The starting design was an antibody Fv, with heavy (HC) and light (LC) variable domains, that had no reliably predicted way of sitting on its target, a DUF6894 family protein from Aureimonas sp. SK2.

Target: MPRFFFHLFDGSEVVSDPEGMELAGLCEAKTEARADCRGFAVEELRSGRPFPIWSAVEICDGDGRVVHREWCRSLIPMTPIDHLRDPVAAEDAQRQAARGSRPGAGS

Starting design: VH: EVQLVESGGGLVQPKGSLKLSCAASGFTFSDYSMNWVRQAPGKGLEWVARIDKKKQKYVTYYADSVKDRFTISRDDSQSMLYLQMNNLKTEDTAMYYCVRGGKEYWGQGTSVTVSS VL: DIQMTQSPASLSASVGETVTITCRASGNIDVPIAWFQQKQGKSPQLLVYNMNSLGDGVPSRFSGSGSGTQYSLKINSLQPEDFGSYYCQHLRVLSRTFGGGTKLEIK

The predicted pose of the binder on its target:
Amino acid sequence: MPRFFFHLFDGSEVVSDPEGMELAGLCEAKTEARADCRGFAVEELRSGRPFPIWSAVEICDGDGRVVHREWCRSLIPMTPIDHLRDPVAAEDAQRQAARGSRPGAGS
Amino acid sequence: EVQLVESGGGLVQPKGSLKLSCAASGFTFSDYSMNWVRQAPGKGLEWVARIDKKKQKYVTYYADSVKDRFTISRDDSQSMLYLQMNNLKTEDTAMYYCVRGGKEYWGQGTSVTVSS
Amino acid sequence: DIQMTQSPASLSASVGETVTITCRASGNIDVPIAWFQQKQGKSPQLLVYNMNSLGDGVPSRFSGSGSGTQYSLKINSLQPEDFGSYYCQHLRVLSRTFGGGTKLEIK
């Protein structure tokens, strides 16, 4: 299974993932990155900081190439009418305040 | 106050080597990623290399223009950042800045001139 | 890689004027942008990070904005100390890219 690395960009600093995870493919990696964005956003809000609109998780493959960027703001609907027509956007809005856990990241 | 002081610049011939140092103070050095950024005379800024903090296992990253010729390293016990530059080219002539990750702070720079 | 194209390359303005410097990214919408100021003979200093957050000690007459591929630094009511060069930067996990710079000169 390919290995993907989940690096958090918190707006001013990069929190690198030195270990990564073996996952079946990019779809699974995107799911993990969205969960990491949700966990980070919950931590920011709990600490009294604004929702991290400009933060993202960058997914890198084993060669170090960035294959996807998952924005924390994707947890928020961009256009309410369009997002009501789009089930993925509705899921993103539901995940806005959700707490996530991040396996394997630092410490 | 955050301070970053670069040293080790100078005049060197093409294909030569030089090691730059950066002494850090005023913050917990081990909590931050560190970078080198350079500026050729009269030109803009170019990122050179980055080294992660201990928590991220000191992973290193390089610009394509310097990959395999330059080596970034750090010594957290002495709060020092280094850049070993090998096989120097005239296009490596620049002011080299030590830059802390996060809310960036920049040193004053050290000048490297590669000329025959 | 994402290229950052700054405009204008140089700008003449008077104390008290308001100026806008633009930076355009070659790819991906909503690129996180930082802005740096470099006074003649000095090292760069952080002005704006995370798109629109001010660096330490930066006066409120500076503001960052933008979305998609177009980003701006606005300087209200120019002061004598504001003349110098300005650079935009996007932050990636594996690389950093600066714009070509904008020189702001007194008219």
């Amino acid at each position: 299974m390919p290995r993907f690395f989940f690096h958090l960009f918190d707006g001013s600093e990069v929190v690198s993932d030195p270990e990564g995870m073996e996952l079946a493919g990019l779809c699974e990696a995107k799911t993990e990155a969205r969960a990491d964005c949700r966990g980070f956003a919950v931590e920011e809000l709990r600490s009294g900081r604004p929702f991290p609109i400009w933060s993202a998780v960058e997914i890198c493959d084993g060669d170090g190439r960035v294959v996807h960027r998952e924005w924390c703001r994707s947890l928020i609907p961009m256009t309410p009418i369009d997002h009501l027509r789009d089930p993925v956007a509705a899921e993103d809005a539901q995940r806005q305040a959700a707490r996530g856990s991040r396996p394997g990241a630092g410490s | 106050e955050v301070q970053l002081v670069e040293s080790g610049g100078g005049l060197v011939q093409p294909k030569g080597s030089l090691k730059l140092s950066c002494a850090a103070s005023g913050f917990t050095f081990s909590d931050y990623s560190m970078n080198w950024v350079r500026q050729a005379p009269g030109k803009g800024l170019e990122w050179v290399a980055r080294i992660d903090k201990k928590k991220q296992k000191y992973v290193t990253y390089y610009a394509d223009s310097v990959k395999d010729r330059f080596t970034i390293s750090r010594d957290d016990s002495q709060s020092m950042l280094y850049l070993q530059m090998n096989n120097l080219k005239t296009e490596d002539t620049a002011m080299y800045y030590c830059v802390r990750g996060g809310k960036e702070y920049w040193g004053q720079g050290t000048s490297v001139t590669v000329s025959s | 890689d994402i290229q950052m194209t700054q405009s204008p390359a140089s700008l003449s303005a008077s104390v008290g004027e308001t100026v806008t410097i633009t930076c355009r990214a070659s790819g991906n919408i909503d690129v996180p942008i930082a802005w740096f100021q470099q006074k003649q003979g000095k090292s760069p200093q952080l002005l704006v990070y995370n798109m629109n957050s001010l660096g330490d000690g930066v006066p409120s007459r500076f503001s960052g904005s933008g979305s998609g591929t177009q980003y701006s630094l606005k300087i209200n009511s120019l002061q004598p100390e504001d003349f110098g060069s300005y650079y935009c930067q996007h932050l990636r996990v594996l690389s950093r890219t600066f714009g070509g710079g904008t020189k702001l000169e007194i008219k």

Every structure and outcome here was computed, and none was measured in a laboratory. Numbering runs sequentially along each chain, and residues without HC or LC belong to the target. Each design was made from, and compared with, the best so far, called the parent sequence.

## Design 1

HC D52→S was predicted to be harmful. It removed a negative charge from CDR-H2, but neither version settled on the target, so no contact explained the result.

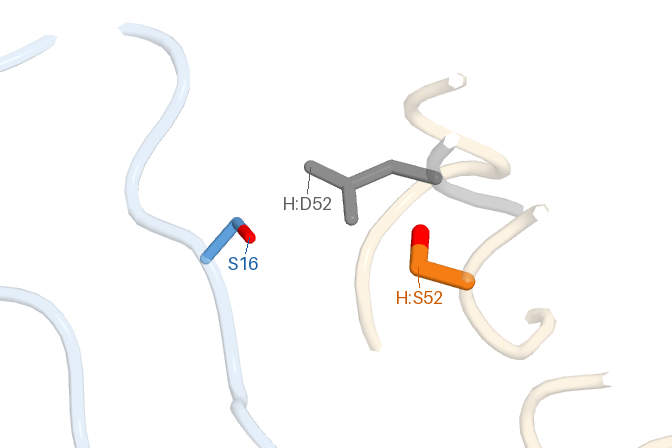
HC D52→S is shown near S16, with the old side chain gray, the new one orange and the target's residues blue. Dashes in these pictures mark polar contacts in a single prediction; the description keeps to bonds found in a majority of the models.

## Design 2

For HC G102→N, the predicted effect was negative. CDR-H3 traded a flexible glycine for a polar amide, and the antibody's placement remained uncertain.

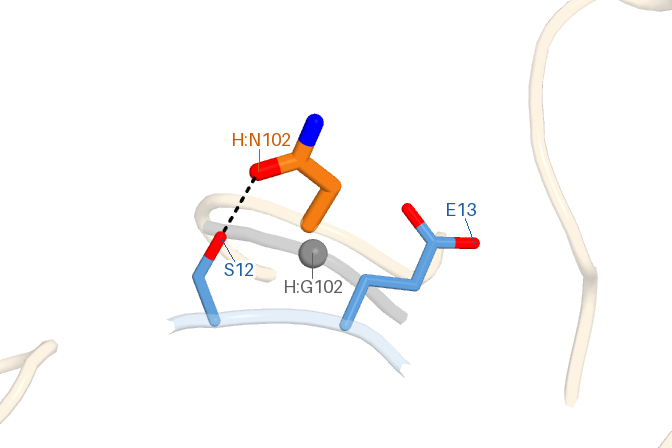
HC G102→N is shown with S12 and E13.

## Design 3

HC S33→D/HC G102→S was predicted to diminish binding. The pair added an acid to CDR-H1 and a hydroxyl to CDR-H3. No dependable interface emerged, and their effects could not be separated.

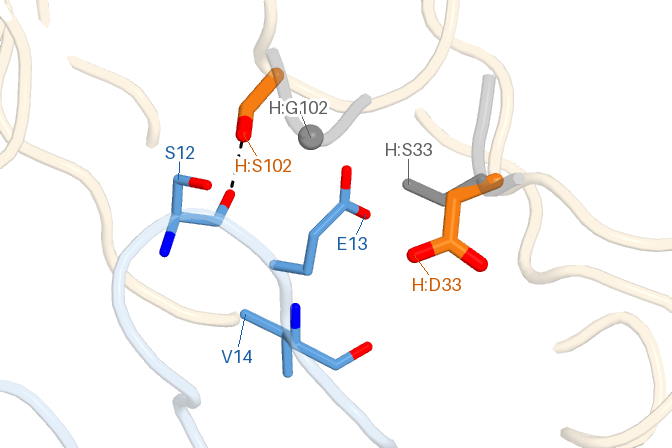
HC S33→D/HC G102→S is shown with S12, E13 and V14, the old binder overlaid on the new pose.

## Design 4

LC I29→T was predicted to be harmful. It made a hydrophobic CDR-L1 position smaller and more polar, with no trustworthy contacts to interpret before or after.

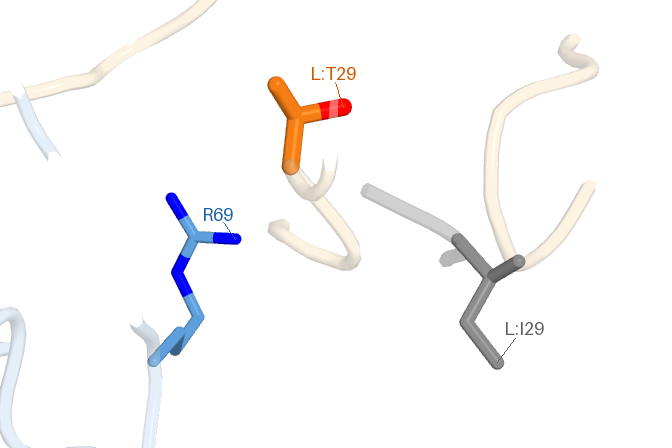
LC I29→T is shown near R69, the old binder overlaid on the new pose.

## Design 5

The predicted effect of LC M51→A was negative. Trimming this CDR-L2 side chain to a methyl group left the pose unresolved, and the starting design remained the parent sequence.

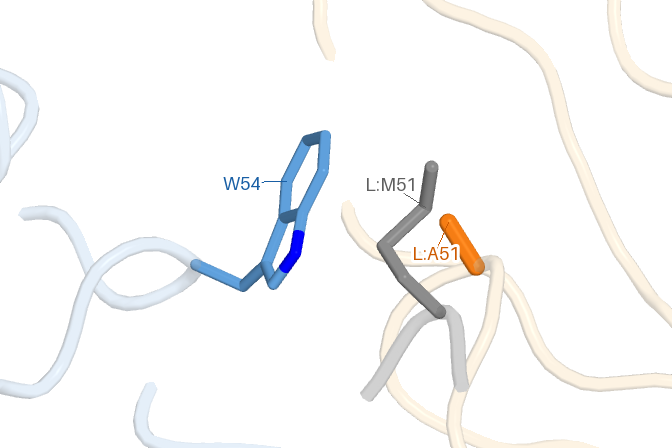
LC M51→A is shown near W54.

## Design 6

HC S33→I/LC L94→Y was predicted to boost binding, and both substitutions were carried forward. A defined pose appeared, with HC I33 in CDR-H1 resting against E13 and V15 of a target loop, and LC Y94 in CDR-L3 grazing H7. Isoleucine plausibly offered a better nonpolar surface than serine for the valine and the stem of the glutamate, but neither substitution was tested alone.

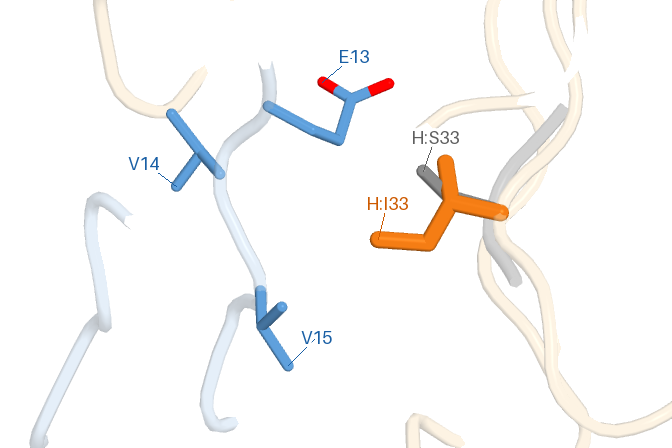
HC S33→I is shown with E13, V14 and V15, the old binder overlaid on the new pose.

## Design 7

LC V93→T was predicted to be harmless, with no clear gain, and was not kept. The CDR-L3 valine had leaned on the strand residues H7 and F9. Threonine, similar in shape but polar, retained H7 and exchanged the F9 contact for a hydrogen bond to E58, while HC N35 lost its hydrogen bond to E13. The gains and losses apparently balanced.

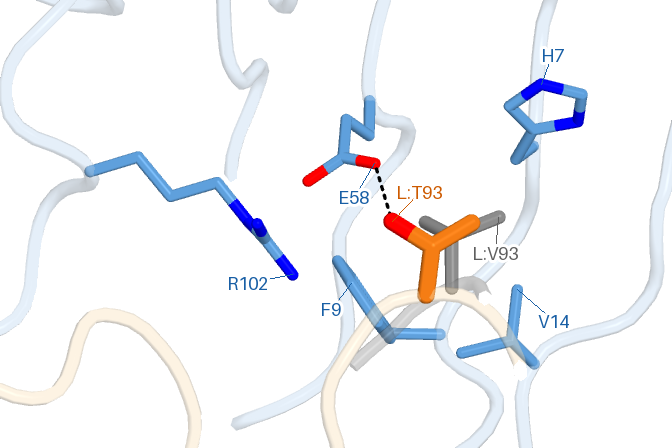
LC V93→T is shown with the target's H7, F9, V14, E58 and R102, the old binder overlaid on the new pose.

## Design 8

HC D52→E was predicted to be helpful and joined the parent sequence. Aspartate had already hydrogen-bonded to S16. Glutamate kept that bond, reached the S16 backbone too, and nestled against the residue, while the HC G102 backbone gained a hydrogen bond to S12. The extra methylene probably let the same carboxylate fit the loop more closely.

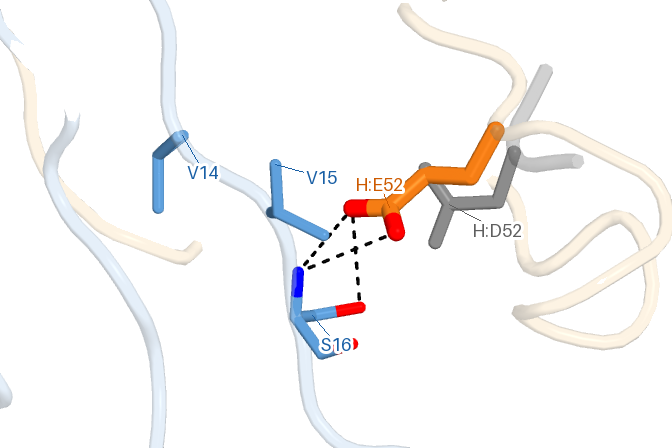
HC D52→E is shown with V14, V15 and S16.

## Design 9

LC R92→L was predicted to diminish binding sharply. The CDR-L3 arginine had only brushed F9 and V14, yet with leucine the antibody no longer had a dependable pose. Such light contacts did not explain so large a loss.

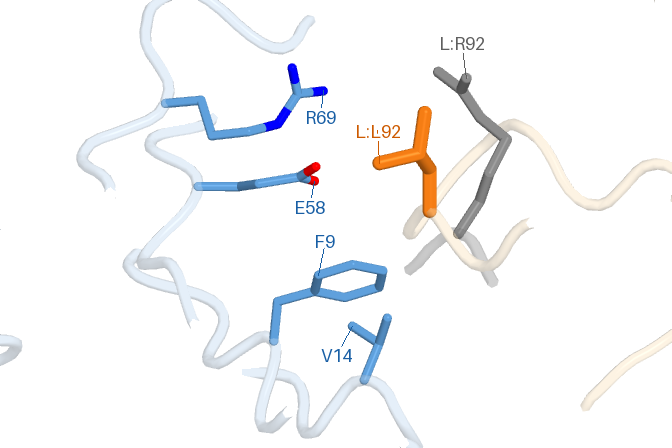
LC R92→L is shown with F9, V14, E58 and R69.

## Design 10

The predicted effect of LC L91→I was positive, and it was retained. Leucine in CDR-L3 had lain against F9, S12 and E13, and isoleucine added V14. Since the two are isomers, the benefit probably came from shape, with branching nearer the backbone suiting this stretch of the target.

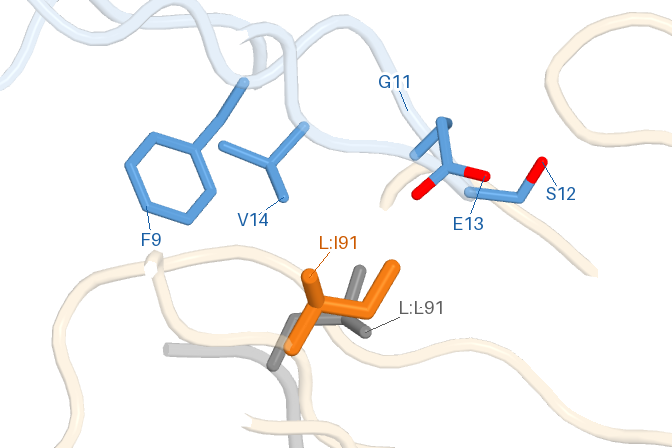
LC L91→I is shown with F9, G11, S12, E13 and V14.

## Design 11

LC I91→Y was predicted to be very harmful. Tyrosine still touched S12, E13 and V14 and added a hydrogen bond to the S12 backbone, but it lost F9. The pose shifted, and the hydrogen bond from HC N35 to E13 disappeared. The ring was probably too bulky for the space that isoleucine filled.

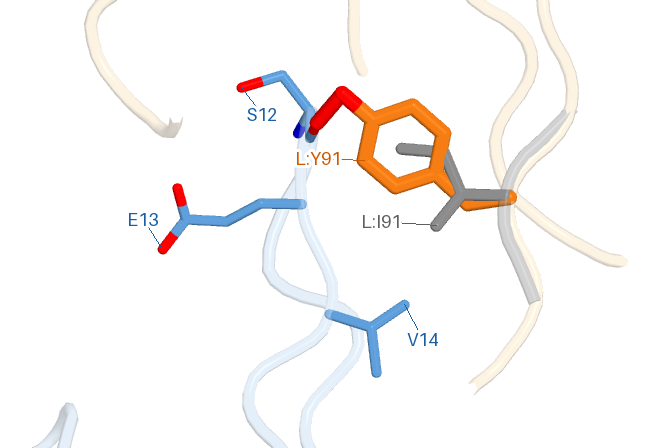
LC I91→Y is shown with S12, E13 and V14, the old binder overlaid on the new pose.

## Design 12

HC G102→K/LC R92→N/LC R96→H was predicted to boost binding and became the parent sequence. Where glycine had offered only a backbone hydrogen bond to S12, HC K102 bonded through its backbone to E13 and formed salt bridges with D10 and the helix residue E44, despite lying near the positive R49. LC N92 skimmed F9 and V14 much as arginine had.

LC H96 made no lasting contact, giving up arginine's salt bridge with E13 and hydrogen bond to the S12 backbone. Elsewhere, LC N50 gained a hydrogen bond to the G11 backbone, and HC N35 lost its bond to E13. Lysine's reach toward the acidic residues may have outweighed the losses, although no substitution was isolated.

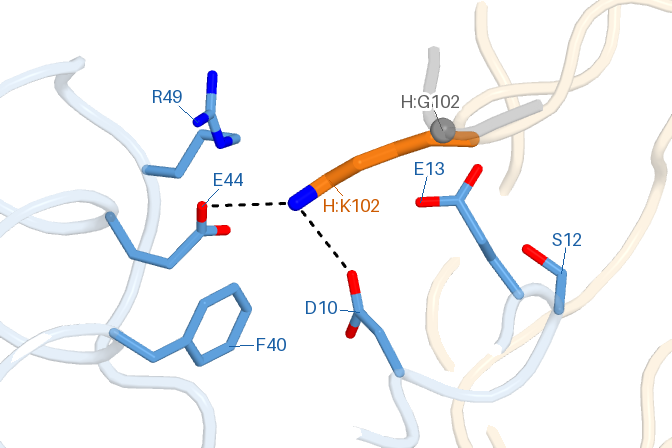
HC G102→K is shown with D10, S12, E13, F40, E44 and R49.

## Design 13

For LC D30→R/LC N50→L, the predicted effect was negative. In CDR-L1, an aspartate that had grazed W71 became an arginine pressed against the similarly charged R69. In CDR-L2, asparagine had hydrogen-bonded to D10 and the G11 backbone and touched W54, whereas leucine merely rested on G11.

LC A34 also lost S12, though HC R50 gained a hydrogen bond to S16 and HC K57 met P18. Charge repulsion, lost hydrogen bonds or both could have been responsible, and the pair was dropped.

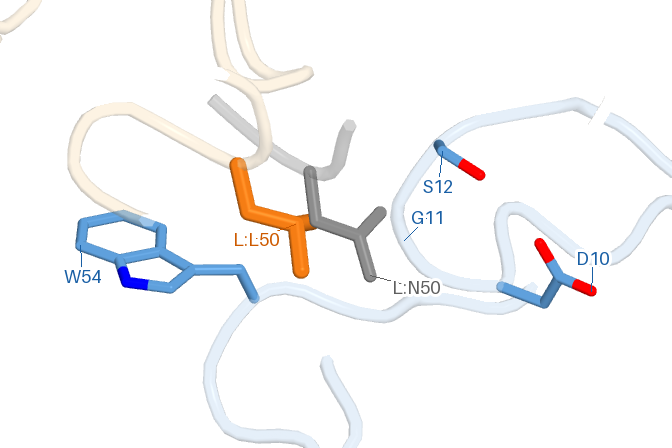
LC N50→L is shown with D10, G11, S12 and W54.

## Design 14

LC I91→M was predicted to be harmful. Methionine maintained contact with S12, E13 and V14 but not F9, while LC N50 settled against G11. A flexible, unbranched chain seemed to fill this space less well than isoleucine, which stayed.

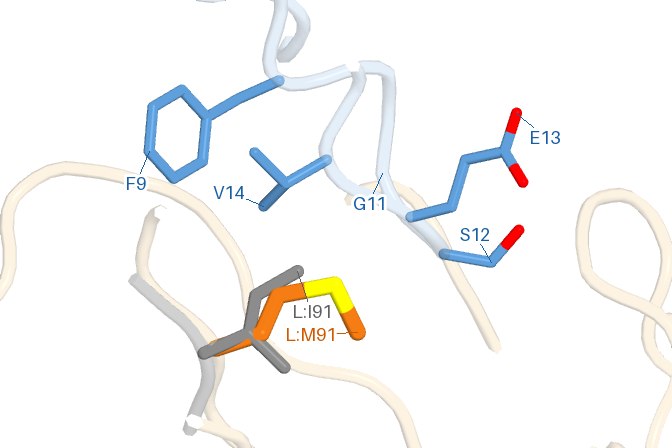
LC I91→M is shown with F9, G11, S12, E13 and V14.

## Design 15

The predicted effect of HC E104→D was neutral, so the parent sequence stood. The CDR-H3 glutamate had scarcely reached S12, and the shorter aspartate had no consistent partner. HC K102 lost its E44 salt bridge but also left R49 and lay against E13. HC K103 gained a hydrogen bond to the S12 backbone, HC E52 met V15, and LC A34 lost S12. These rearrangements seemed to cancel out.

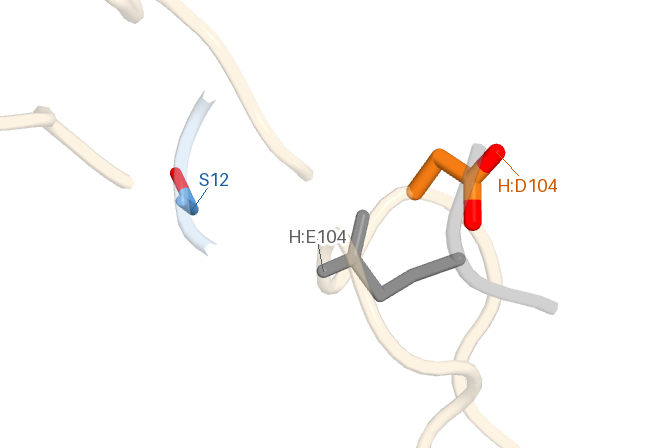
HC E104→D is shown near S12.

## Design 16

LC P32→K was predicted to be helpful and was carried forward. The CDR-L1 proline had sat against W54 and W71. Lysine instead stretched along F9, E58 and R69 and made a salt bridge with E58, while LC V31 moved from R69 to W54. Its long hydrocarbon stem and charged tip probably suited this mixed surface, enough to offset having LC K32 near R69 and LC D30 near E58, both like-charge pairings.

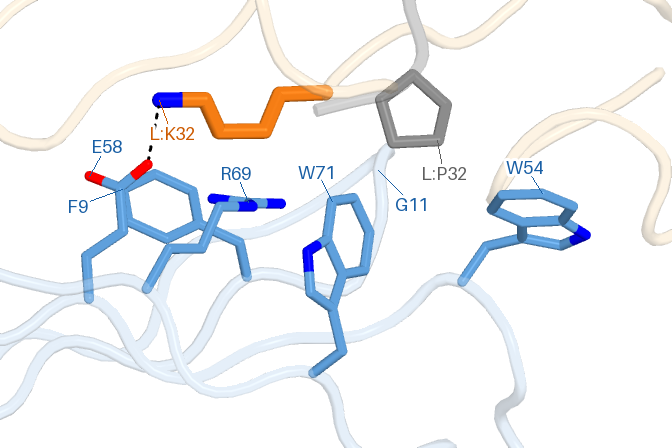
LC P32→K is shown with F9, G11, W54, E58, R69 and W71.

## Design 17

LC M51→A, now tried in a parent sequence with a defined pose, was predicted to diminish binding greatly and was rejected. Methionine had lain against W54, whereas alanine made no sustained contact. LC V31 also lost W54, LC K32 no longer rested against E58, and LC A34 lost S12. Methionine's contact with the indole ring may therefore have steadied much of the light chain's interface.

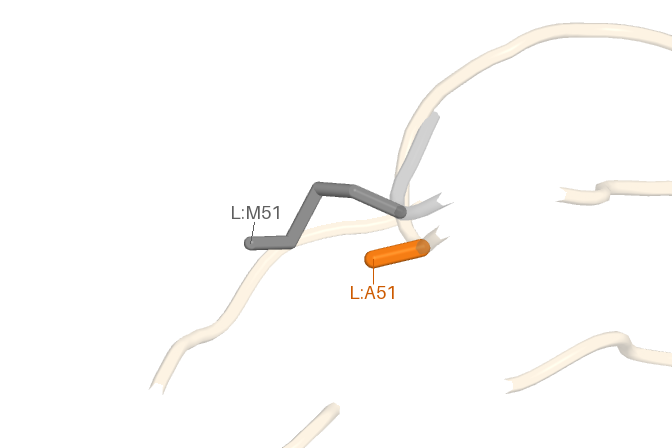
LC M51→A is shown with the old binder overlaid on the new pose and no target residue near enough to draw.

## What the predictions favor

Design 16 was the best overall, with a confidently modelled interface and far better predicted binding than the start. It carried HC S33→I/HC D52→E/HC G102→K and LC P32→K/LC L91→I/LC R92→N/LC L94→Y/LC R96→H.

Final design: VH: EVQLVESGGGLVQPKGSLKLSCAASGFTFSDYIMNWVRQAPGKGLEWVARIEKKKQKYVTYYADSVKDRFTISRDDSQSMLYLQMNNLKTEDTAMYYCVRGKKEYWGQGTSVTVSS VL: DIQMTQSPASLSASVGETVTITCRASGNIDVKIAWFQQKQGKSPQLLVYNMNSLGDGVPSRFSGSGSGTQYSLKINSLQPEDFGSYYCQHINVYSHTFGGGTKLEIK

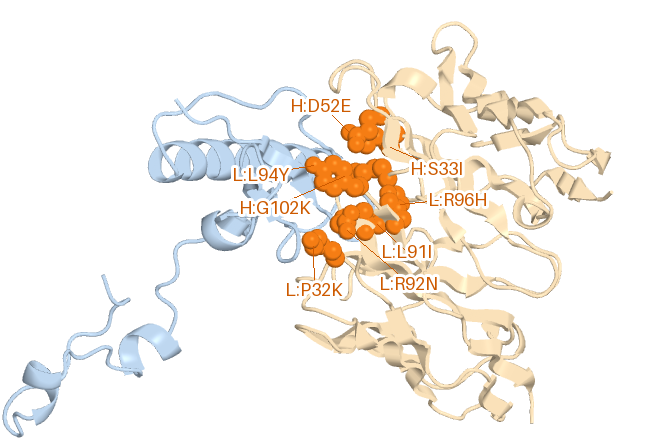
The whole final complex is shown with the target pale blue, the binder pale orange and side chains that differ from the start as orange spheres.

The predictions favored gripping the target's D10 to E19 loop with both chains. Nonpolar side chains covered its middle, with HC I33 against E13 and V15 and LC I91 against S12, E13 and V14, although its F9 contact was absent from the final model. Polar groups held the flanks: LC N50 bonded to the D10 and G11 backbone, HC E52 and HC Y61 bonded to S16, and HC K57 paired with E19.

Beside that loop, the predictions favored hydrophobic cover for the aromatic residues, with LC M51 and LC V31 on W54 and LC V93 on H7 and F9. Long, positive side chains suited the acidic sites, with LC K32 at E58 and, less certainly, HC K102 at E44.

The predictions argued most strongly against tyrosine at LC 91, leucine at LC 92 and alanine at LC 51. Methionine at LC 91 was also disfavored, as was arginine at LC 30 combined with leucine at LC 50. Overall, they favored closely fitting nonpolar side chains on the loop and tryptophan, with polar groups long enough to reach their partners.